We began with a 67-residue minibinder whose two helices lay against a mostly helical face of a Streptomyces globin, reaching the loops at either end. Every structure here was predicted, and every binding outcome was computed from those models rather than measured.

The target, possibly a single domain of the protein, was: MGRTQNATEDVSADGRDSRPVDVETMRATVRRLLSASAPPEAAELETLTQLLRGHIAVLIPEVQAAADAMPEDDIPRYCALACIGEAHRKVGIDAGPGLPNQLAHARRLARVVNALVDHHESLG

The starting binder was: MEGLTEEEREEREREEREREKREFLERVDEFMRRAMKRRGYKSLEAYYEDRREEIEELLRMIEELFR

Predicted complex (target, then binder):
Amino acid sequence: MGRTQNATEDVSADGRDSRPVDVETMRATVRRLLSASAPPEAAELETLTQLLRGHIAVLIPEVQAAADAMPEDDIPRYCALACIGEAHRKVGIDAGPGLPNQLAHARRLARVVNALVDHHESLG
Amino acid sequence: MEGLTEEEREEREREEREREKREFLERVDEFMRRAMKRRGYKSLEAYYEDRREEIEELLRMIEELFR
């Protein structure tokens, strides 16, 4: 329920003041990995990977709740749930050694974040 | 897989993405067939046509997810 989407000064971390998912920030993280002209260096890549993991952790319960409210056997519902399953699989895999493997892993996480945001926006 | 050329690494990554995509599509197909039966459709083509817009959106998501 929590319809408090206001940008008022009441931005406390109390659960009563639900905030919208910060889609703009999440998509910016994705663009840094998928659209930038130069790949990140190792230190930035590690930071981006942790940000993507955090974005996924925030998105999963939001998308899950929206999907749970939909009819059983609904195609958009299943798509969202399947995307959540893929997110869990990707987060659970360790990247291989070396920058190229770490970059490929981060980009896979970025694509998952992008898809989860799409579901959040479409179901929400 | 140290020692791979850049070309070999790119090929392995492409093959891995294609495998992951195929596995994902298999799970989707399994779901769609069950949903089709519950809804009384006799063929998957008829079910997909009635849900065309949703199926097209799903396929677009899959293409982006595994690009």

On the binder's first helix, Glu16, Glu20 and Arg27 formed salt bridges within the target's charged patch of Glu86, Lys90 and Arg108, while Phe24, Val28, Phe31 and Met32 followed target Ala82, Tyr78 and Ile75. On the second, Leu58, Met61, Leu65 and Phe66 met target Cys79, His119, Val112 and Glu86, respectively. A script chose the swaps, applying each round's to the best design so far, the baseline.

The first round tried F31M, where the binder's phenylalanine rested on target Tyr78. Carrying it, the binder was predicted to attach about as firmly, so the baseline stayed. Met31 still touched Tyr78, joined by binder Ala35, while binder Glu16 lost its bridge to target Arg108. An aromatic ring seemed dispensable here.

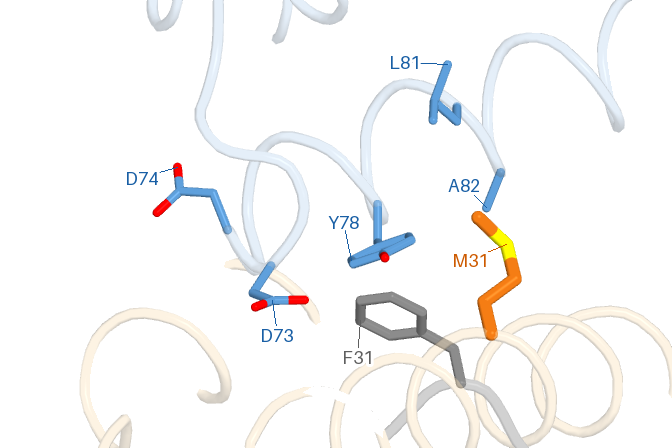
F31M is shown near target Tyr78 and Ala82, with the old side chain gray, the new one orange and target residues blue. These views use one predicted model apiece and draw its polar contacts as dashes; the text goes by what most predictions agree on, which may be fewer bonds.

Next came V28G, a helical turn away, where valine also leaned on target Tyr78. With it, the modelled hold tightened, and this became the baseline. Gly28 made a backbone hydrogen bond to Tyr78, although binder Arg27 lost its bridge to target Glu86. Removing the side chain probably let the tyrosine approach the backbone.

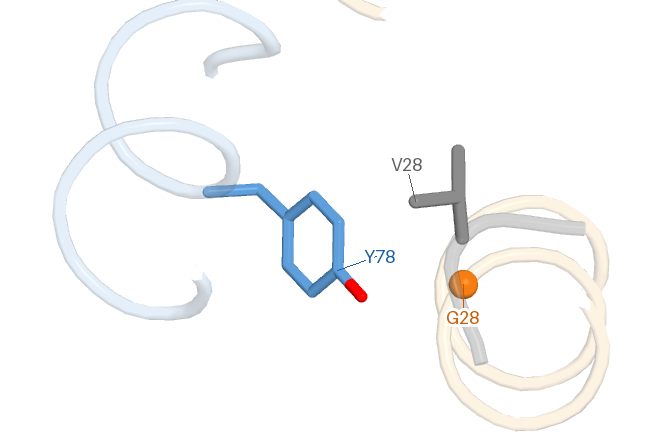
V28G is shown beside target Tyr78.

Round three tried E13L, at a first-helix glutamate that only grazed target Ala104 and Arg108. The swap left predicted affinity about as it was, and was not kept. Leucine merely brushed target Asn101 and Ala104, presumably burying too little surface to matter.

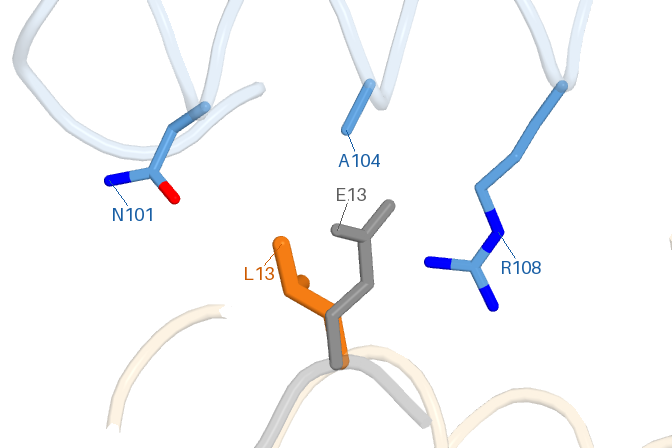
E13L is shown with target Asn101, Ala104 and Arg108.

Then came F66V, at the end of the second helix, where the ring lay against target Glu86. It seemed strongly unfavorable to binding in the prediction, and was dropped. The binder could no longer be placed reliably. Valine may have been too short to replace the ring's broad contact.

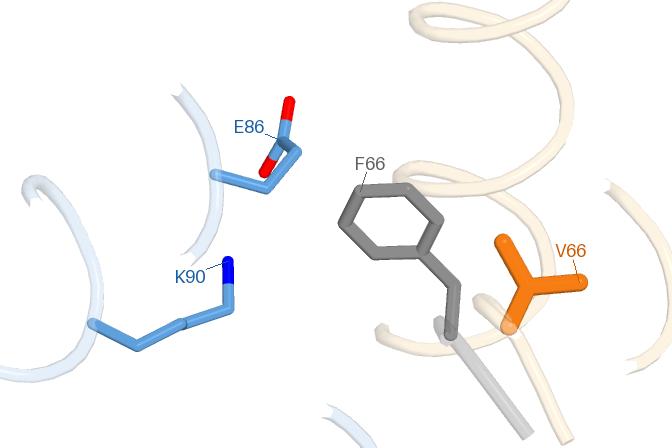
F66V is shown with target Glu86 and Lys90.

Round five combined E20D/E64P. Binder Glu20 had bridged target Lys90 and Arg108, close to the like-charged Glu86, while binder Glu64 skimmed target Arg111. Carrying both, the binder was greatly impaired in predicted binding, and the baseline stood. No dependable pose emerged. Aspartate has less reach and proline disrupts helices, so either could have been responsible.

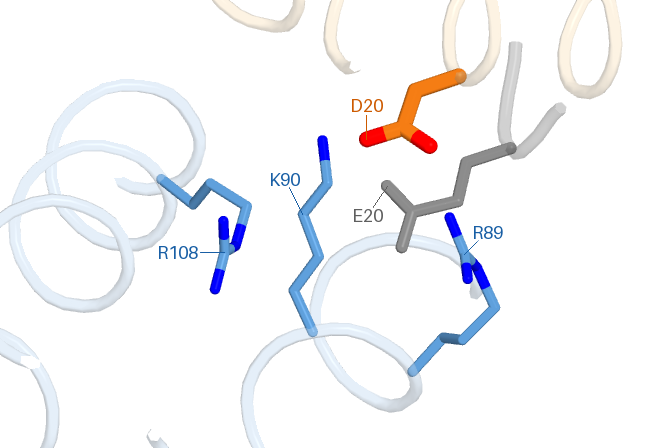
E20D is shown with target Arg89, Lys90 and Arg108.

M61N changed a second-helix methionine nestled against target Cys83 and His119. Weaker binding was computed, and methionine stayed. Asparagine found no consistent partner, and binder Glu54 no longer sat near target Asp74. The site apparently preferred a long nonpolar side chain to a short polar one.

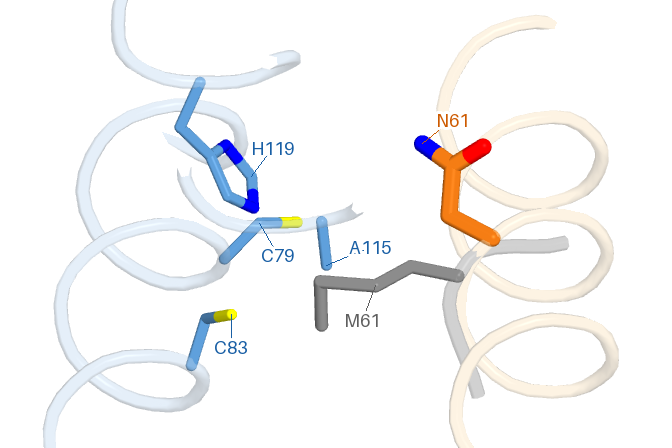
M61N is shown among target Cys79, Cys83, Ala115 and His119.

Round seven paired R51L/R67A. Binder Arg51 had bridged target Asp74 and touched Ile75, while the binder's terminal Arg67 lay against the like-charged target Arg111. Carrying the pair, the binder was expected to attach far less firmly, and neither was kept. Leu51 still touched Ile75 and Ala67 still touched Arg111, but the bridge was gone. Losing positive charge beside an acidic loop was a plausible cause, though the swaps were not separated.

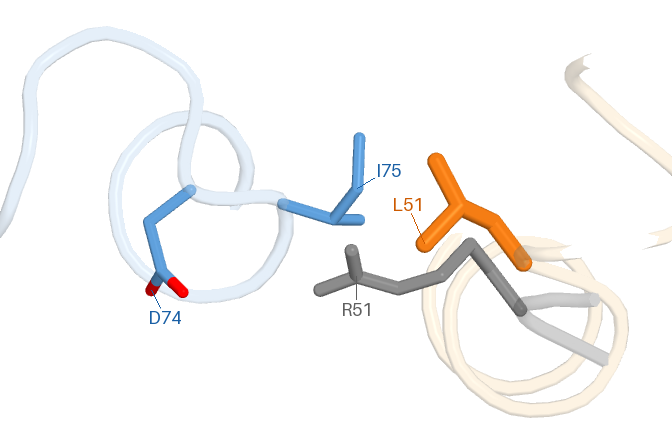
R51L is shown with target Asp74 and Ile75.

E54L replaced a second-helix glutamate that sat on target Ile75 and Pro76, near the negative Asp74. With it, the predicted hold was essentially unchanged, as was the baseline. Leucine kept Pro76, and binder Met61 gained target Asp118, but binder positions 51 and 54 both lost Ile75. Lost packing may have offset any relief from repulsion.

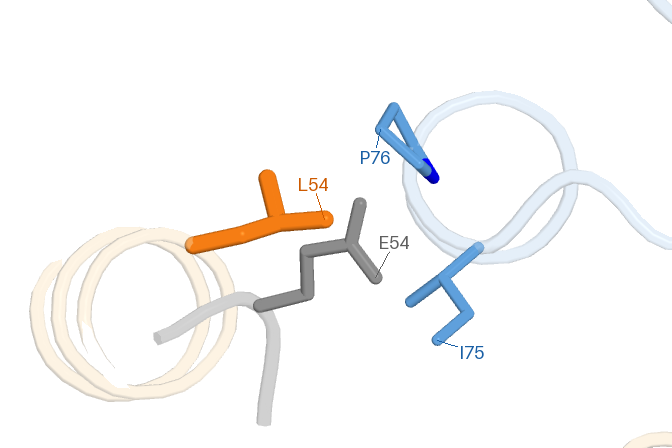
E54L is shown with target Ile75 and Pro76.

Round nine tried R9F, early in the first helix, where arginine now made only glancing contact with target Pro100 and Asn101. The swap improved predicted affinity and entered the baseline. Phenylalanine settled against both residues, and binder Arg27 regained its bridge to target Glu86. A flat, nonpolar ring probably fitted this surface better than a flexible, charged chain.

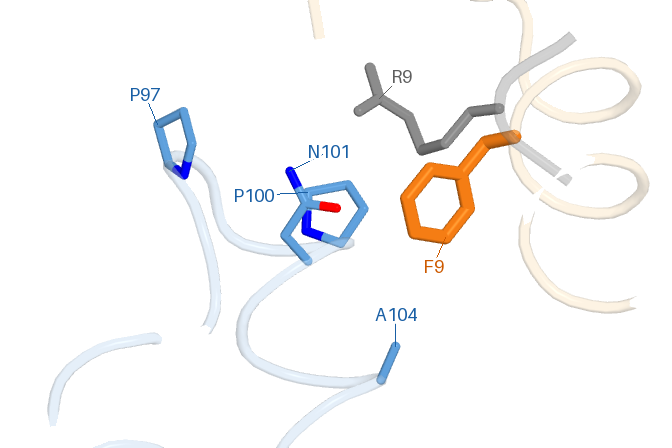
R9F is shown with target Pro97, Pro100, Asn101 and Ala104.

R17P/F24Q followed, both in the first helix. Arg17 had lightly touched target Arg108, and Phe24 had covered target Ala82 and Glu86. The pair seemed highly unfavorable to modelled binding and was set aside. The binder had no trustworthy placement, which might have reflected a proline-distorted helix, lost nonpolar packing, or both.

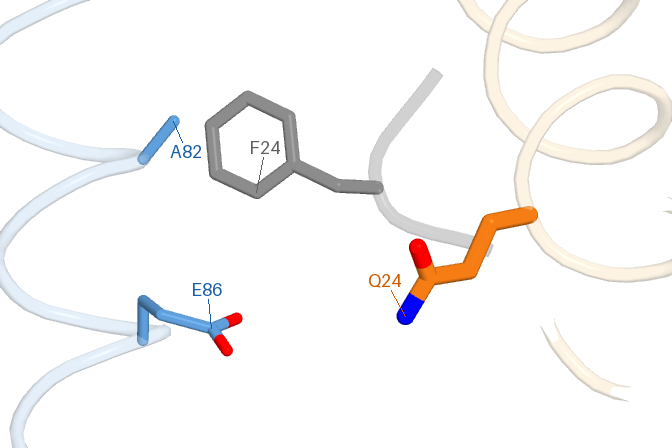
F24Q is shown near target Ala82 and Glu86, with the variant laid onto the earlier design's pose.

Round eleven, E54Y, returned to the glutamate beside target Asp74, Ile75 and Pro76. Carrying tyrosine, the binder was about unchanged in predicted binding, so glutamate remained. The ring touched Ile75 and Pro76, and binder Arg39 gained a bridge to target Asp73. As with leucine, removing the charge brought no clear benefit, suggesting that the repulsion cost little.

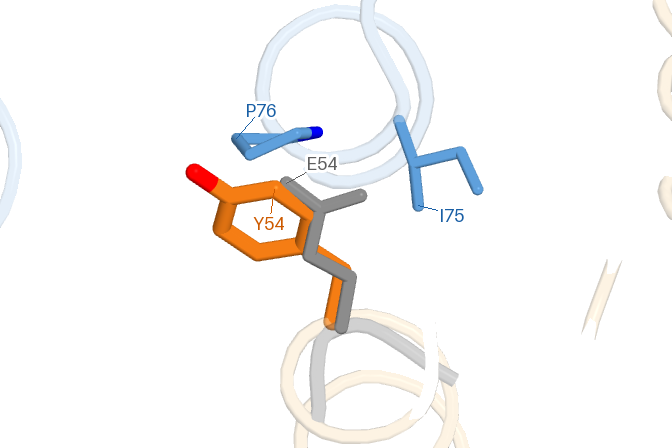
E54Y is shown with target Ile75 and Pro76.

F9S/F24D changed the binder's ring on target Pro100 and Asn101 together with its ring on target Ala82 and Glu86. Much weaker binding was computed, and both rings stayed. No reliable pose was found. Small polar side chains would cover less surface, and Asp24 might repel Glu86, but neither swap could be singled out.

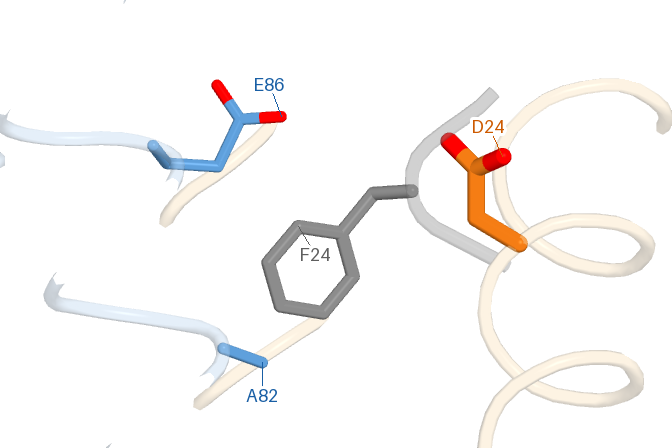
F24D is shown with target Ala82 and Glu86.

Round thirteen tried E13D/R51K. In this baseline, binder Glu13 bridged target Arg108 and binder Arg51 rested on target Ile75. Carrying both swaps, the binder was predicted to attach more firmly, and it became the baseline.

The new residues preserved those charges and contacts. Elsewhere, binder Glu6 reached target Pro97 and Gly98 and made a backbone hydrogen bond with Asn101, while binder Phe9 left target Pro100 and binder Glu20 lost its bridges to target Lys90 and Arg108. A closer fit against the loop may have explained the gain, which could not be assigned to either swap alone.

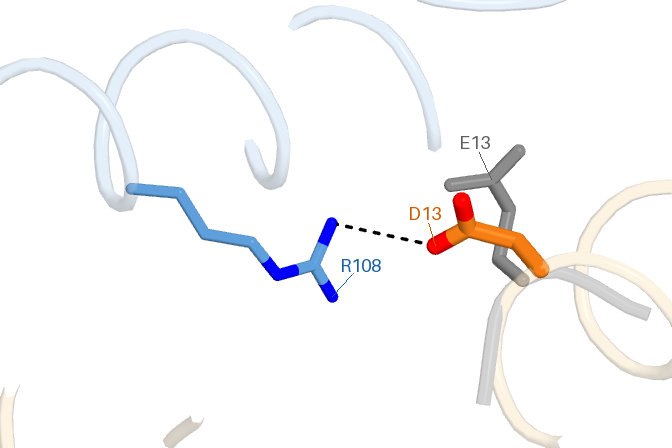
E13D is shown beside target Arg108, with the old binder laid onto the new pose.

Next was E54N/F66N, where the glutamate lay on target Ile75 and Pro76 and the phenylalanine on target Glu86. With these, the predicted hold loosened sharply, and the baseline stood. The binder found no convincing position. Since position 54 had tolerated other swaps and position 66 had not, losing the ring was the likelier cause.

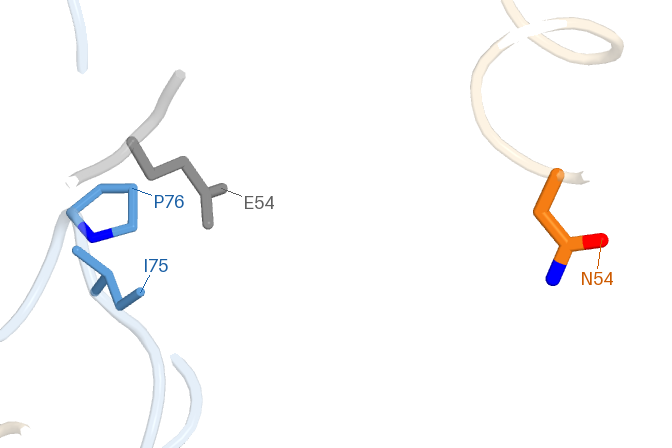
E54N is shown near target Ile75 and Pro76, with the variant overlaid on the earlier design's pose.

Round fifteen combined F9D/F66K. Binder Phe9 now lay along target Ala95, Gly96, Pro97 and Asn101, and binder Phe66 still met target Glu86. The pair greatly weakened predicted affinity and was discarded. There was no credible pose to inspect. Charges apparently could not replace both rings, even with lysine potentially complementing Glu86, though each swap's share was unknown.

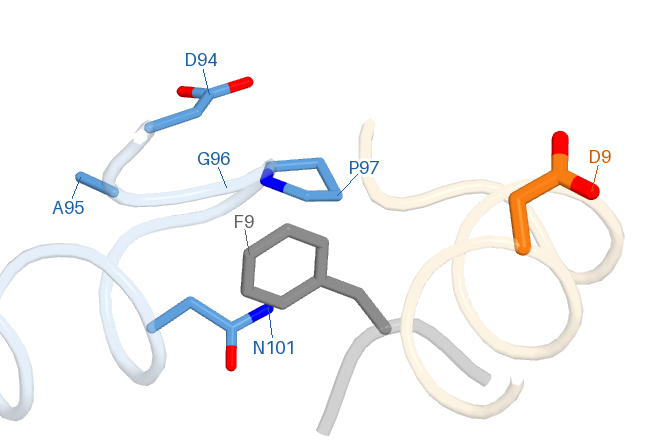
F9D is shown near target Ala95, Gly96, Pro97 and Asn101, with the variant placed on the earlier design's pose.

F24M altered only the residue covering target Ala82 and Glu86. It seemed largely inconsequential for predicted binding and was not adopted. Methionine kept Ala82. Binder Glu6 lost its loop contacts, while binder Phe9 and Glu20 recovered target Pro100 and Lys90, respectively. Nonpolar bulk thus appeared to matter more than aromaticity at position 24.

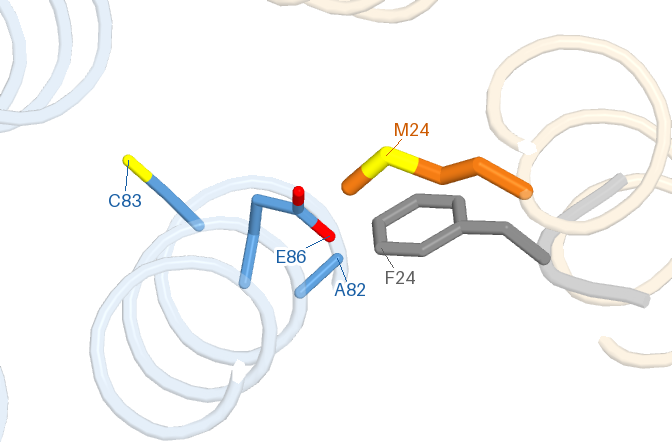
F24M is shown with target Ala82, Cys83 and Glu86.

Round seventeen tried R39D, late in the first helix, where arginine bridged target Asp73. Carrying it, the binder was impaired in predicted binding relative to the baseline, and arginine stayed. Aspartate made no lasting contact, probably because it faced an acidic loop. Farther away, binder Glu6 lost its loop contacts, binder Phe9 gained target Pro100 and Ala104, and binder Arg17 approached the like-charged target Arg111.

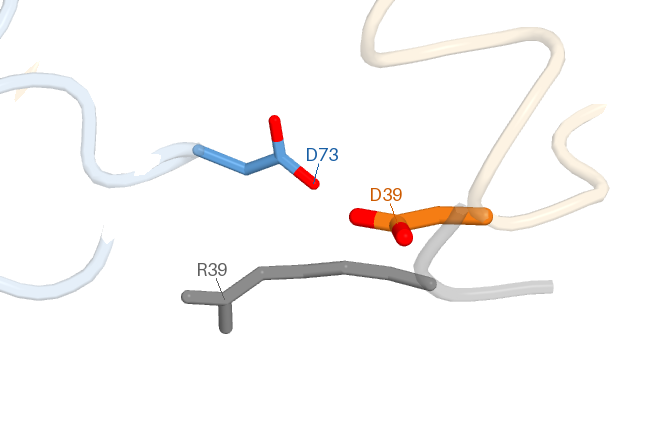
R39D is shown beside target Asp73.

The best design overall was therefore the one from round thirteen, carrying R9F/E13D/V28G/R51K. Its predicted binding was far better than the starting design's, and its interface was modelled with confidence.

Its sequence was: MEGLTEEEFEERDREEREREKREFLERGDEFMRRAMKRRGYKSLEAYYEDKREEIEELLRMIEELFR

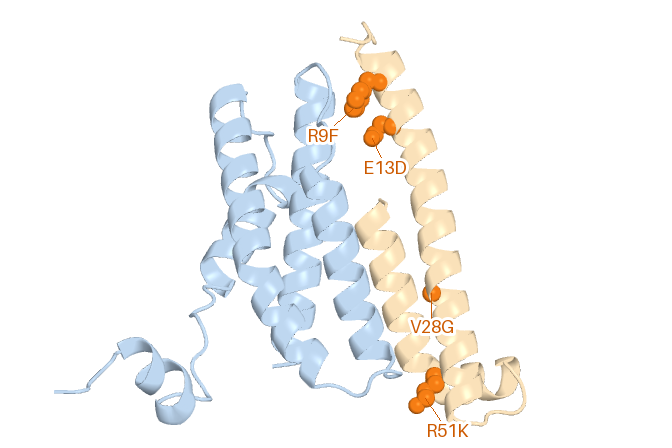
The whole final complex is shown with the target pale blue, the binder pale orange and the side chains that differ from the start as orange spheres.

So what did this target want? The predictions favored large nonpolar side chains on the binder: phenylalanine at 9 against the target loop around Pro97 and Asn101, phenylalanine or methionine at 24 over target Ala82, methionine at 61 against target Cys83 and His119, and phenylalanine at 66 on target Glu86. Beside target Tyr78, they preferred glycine to valine at 28 and accepted phenylalanine or methionine at 31. Binder Met32, Leu58 and Leu65 also lined the interface but were never varied.

Around that core, the predictions favored complementary charge, with arginine at 39 facing target Asp73 and, on the evidence of paired swaps, a positive residue at 51 and aspartate at 13 facing target Arg108. Position 54 was tolerant. They argued against shrinking the side chains at 61 and 66 or reversing the charge at 39 and, less certainly because those swaps came in pairs, against small or polar residues at 9 and 24 and prolines within the helices.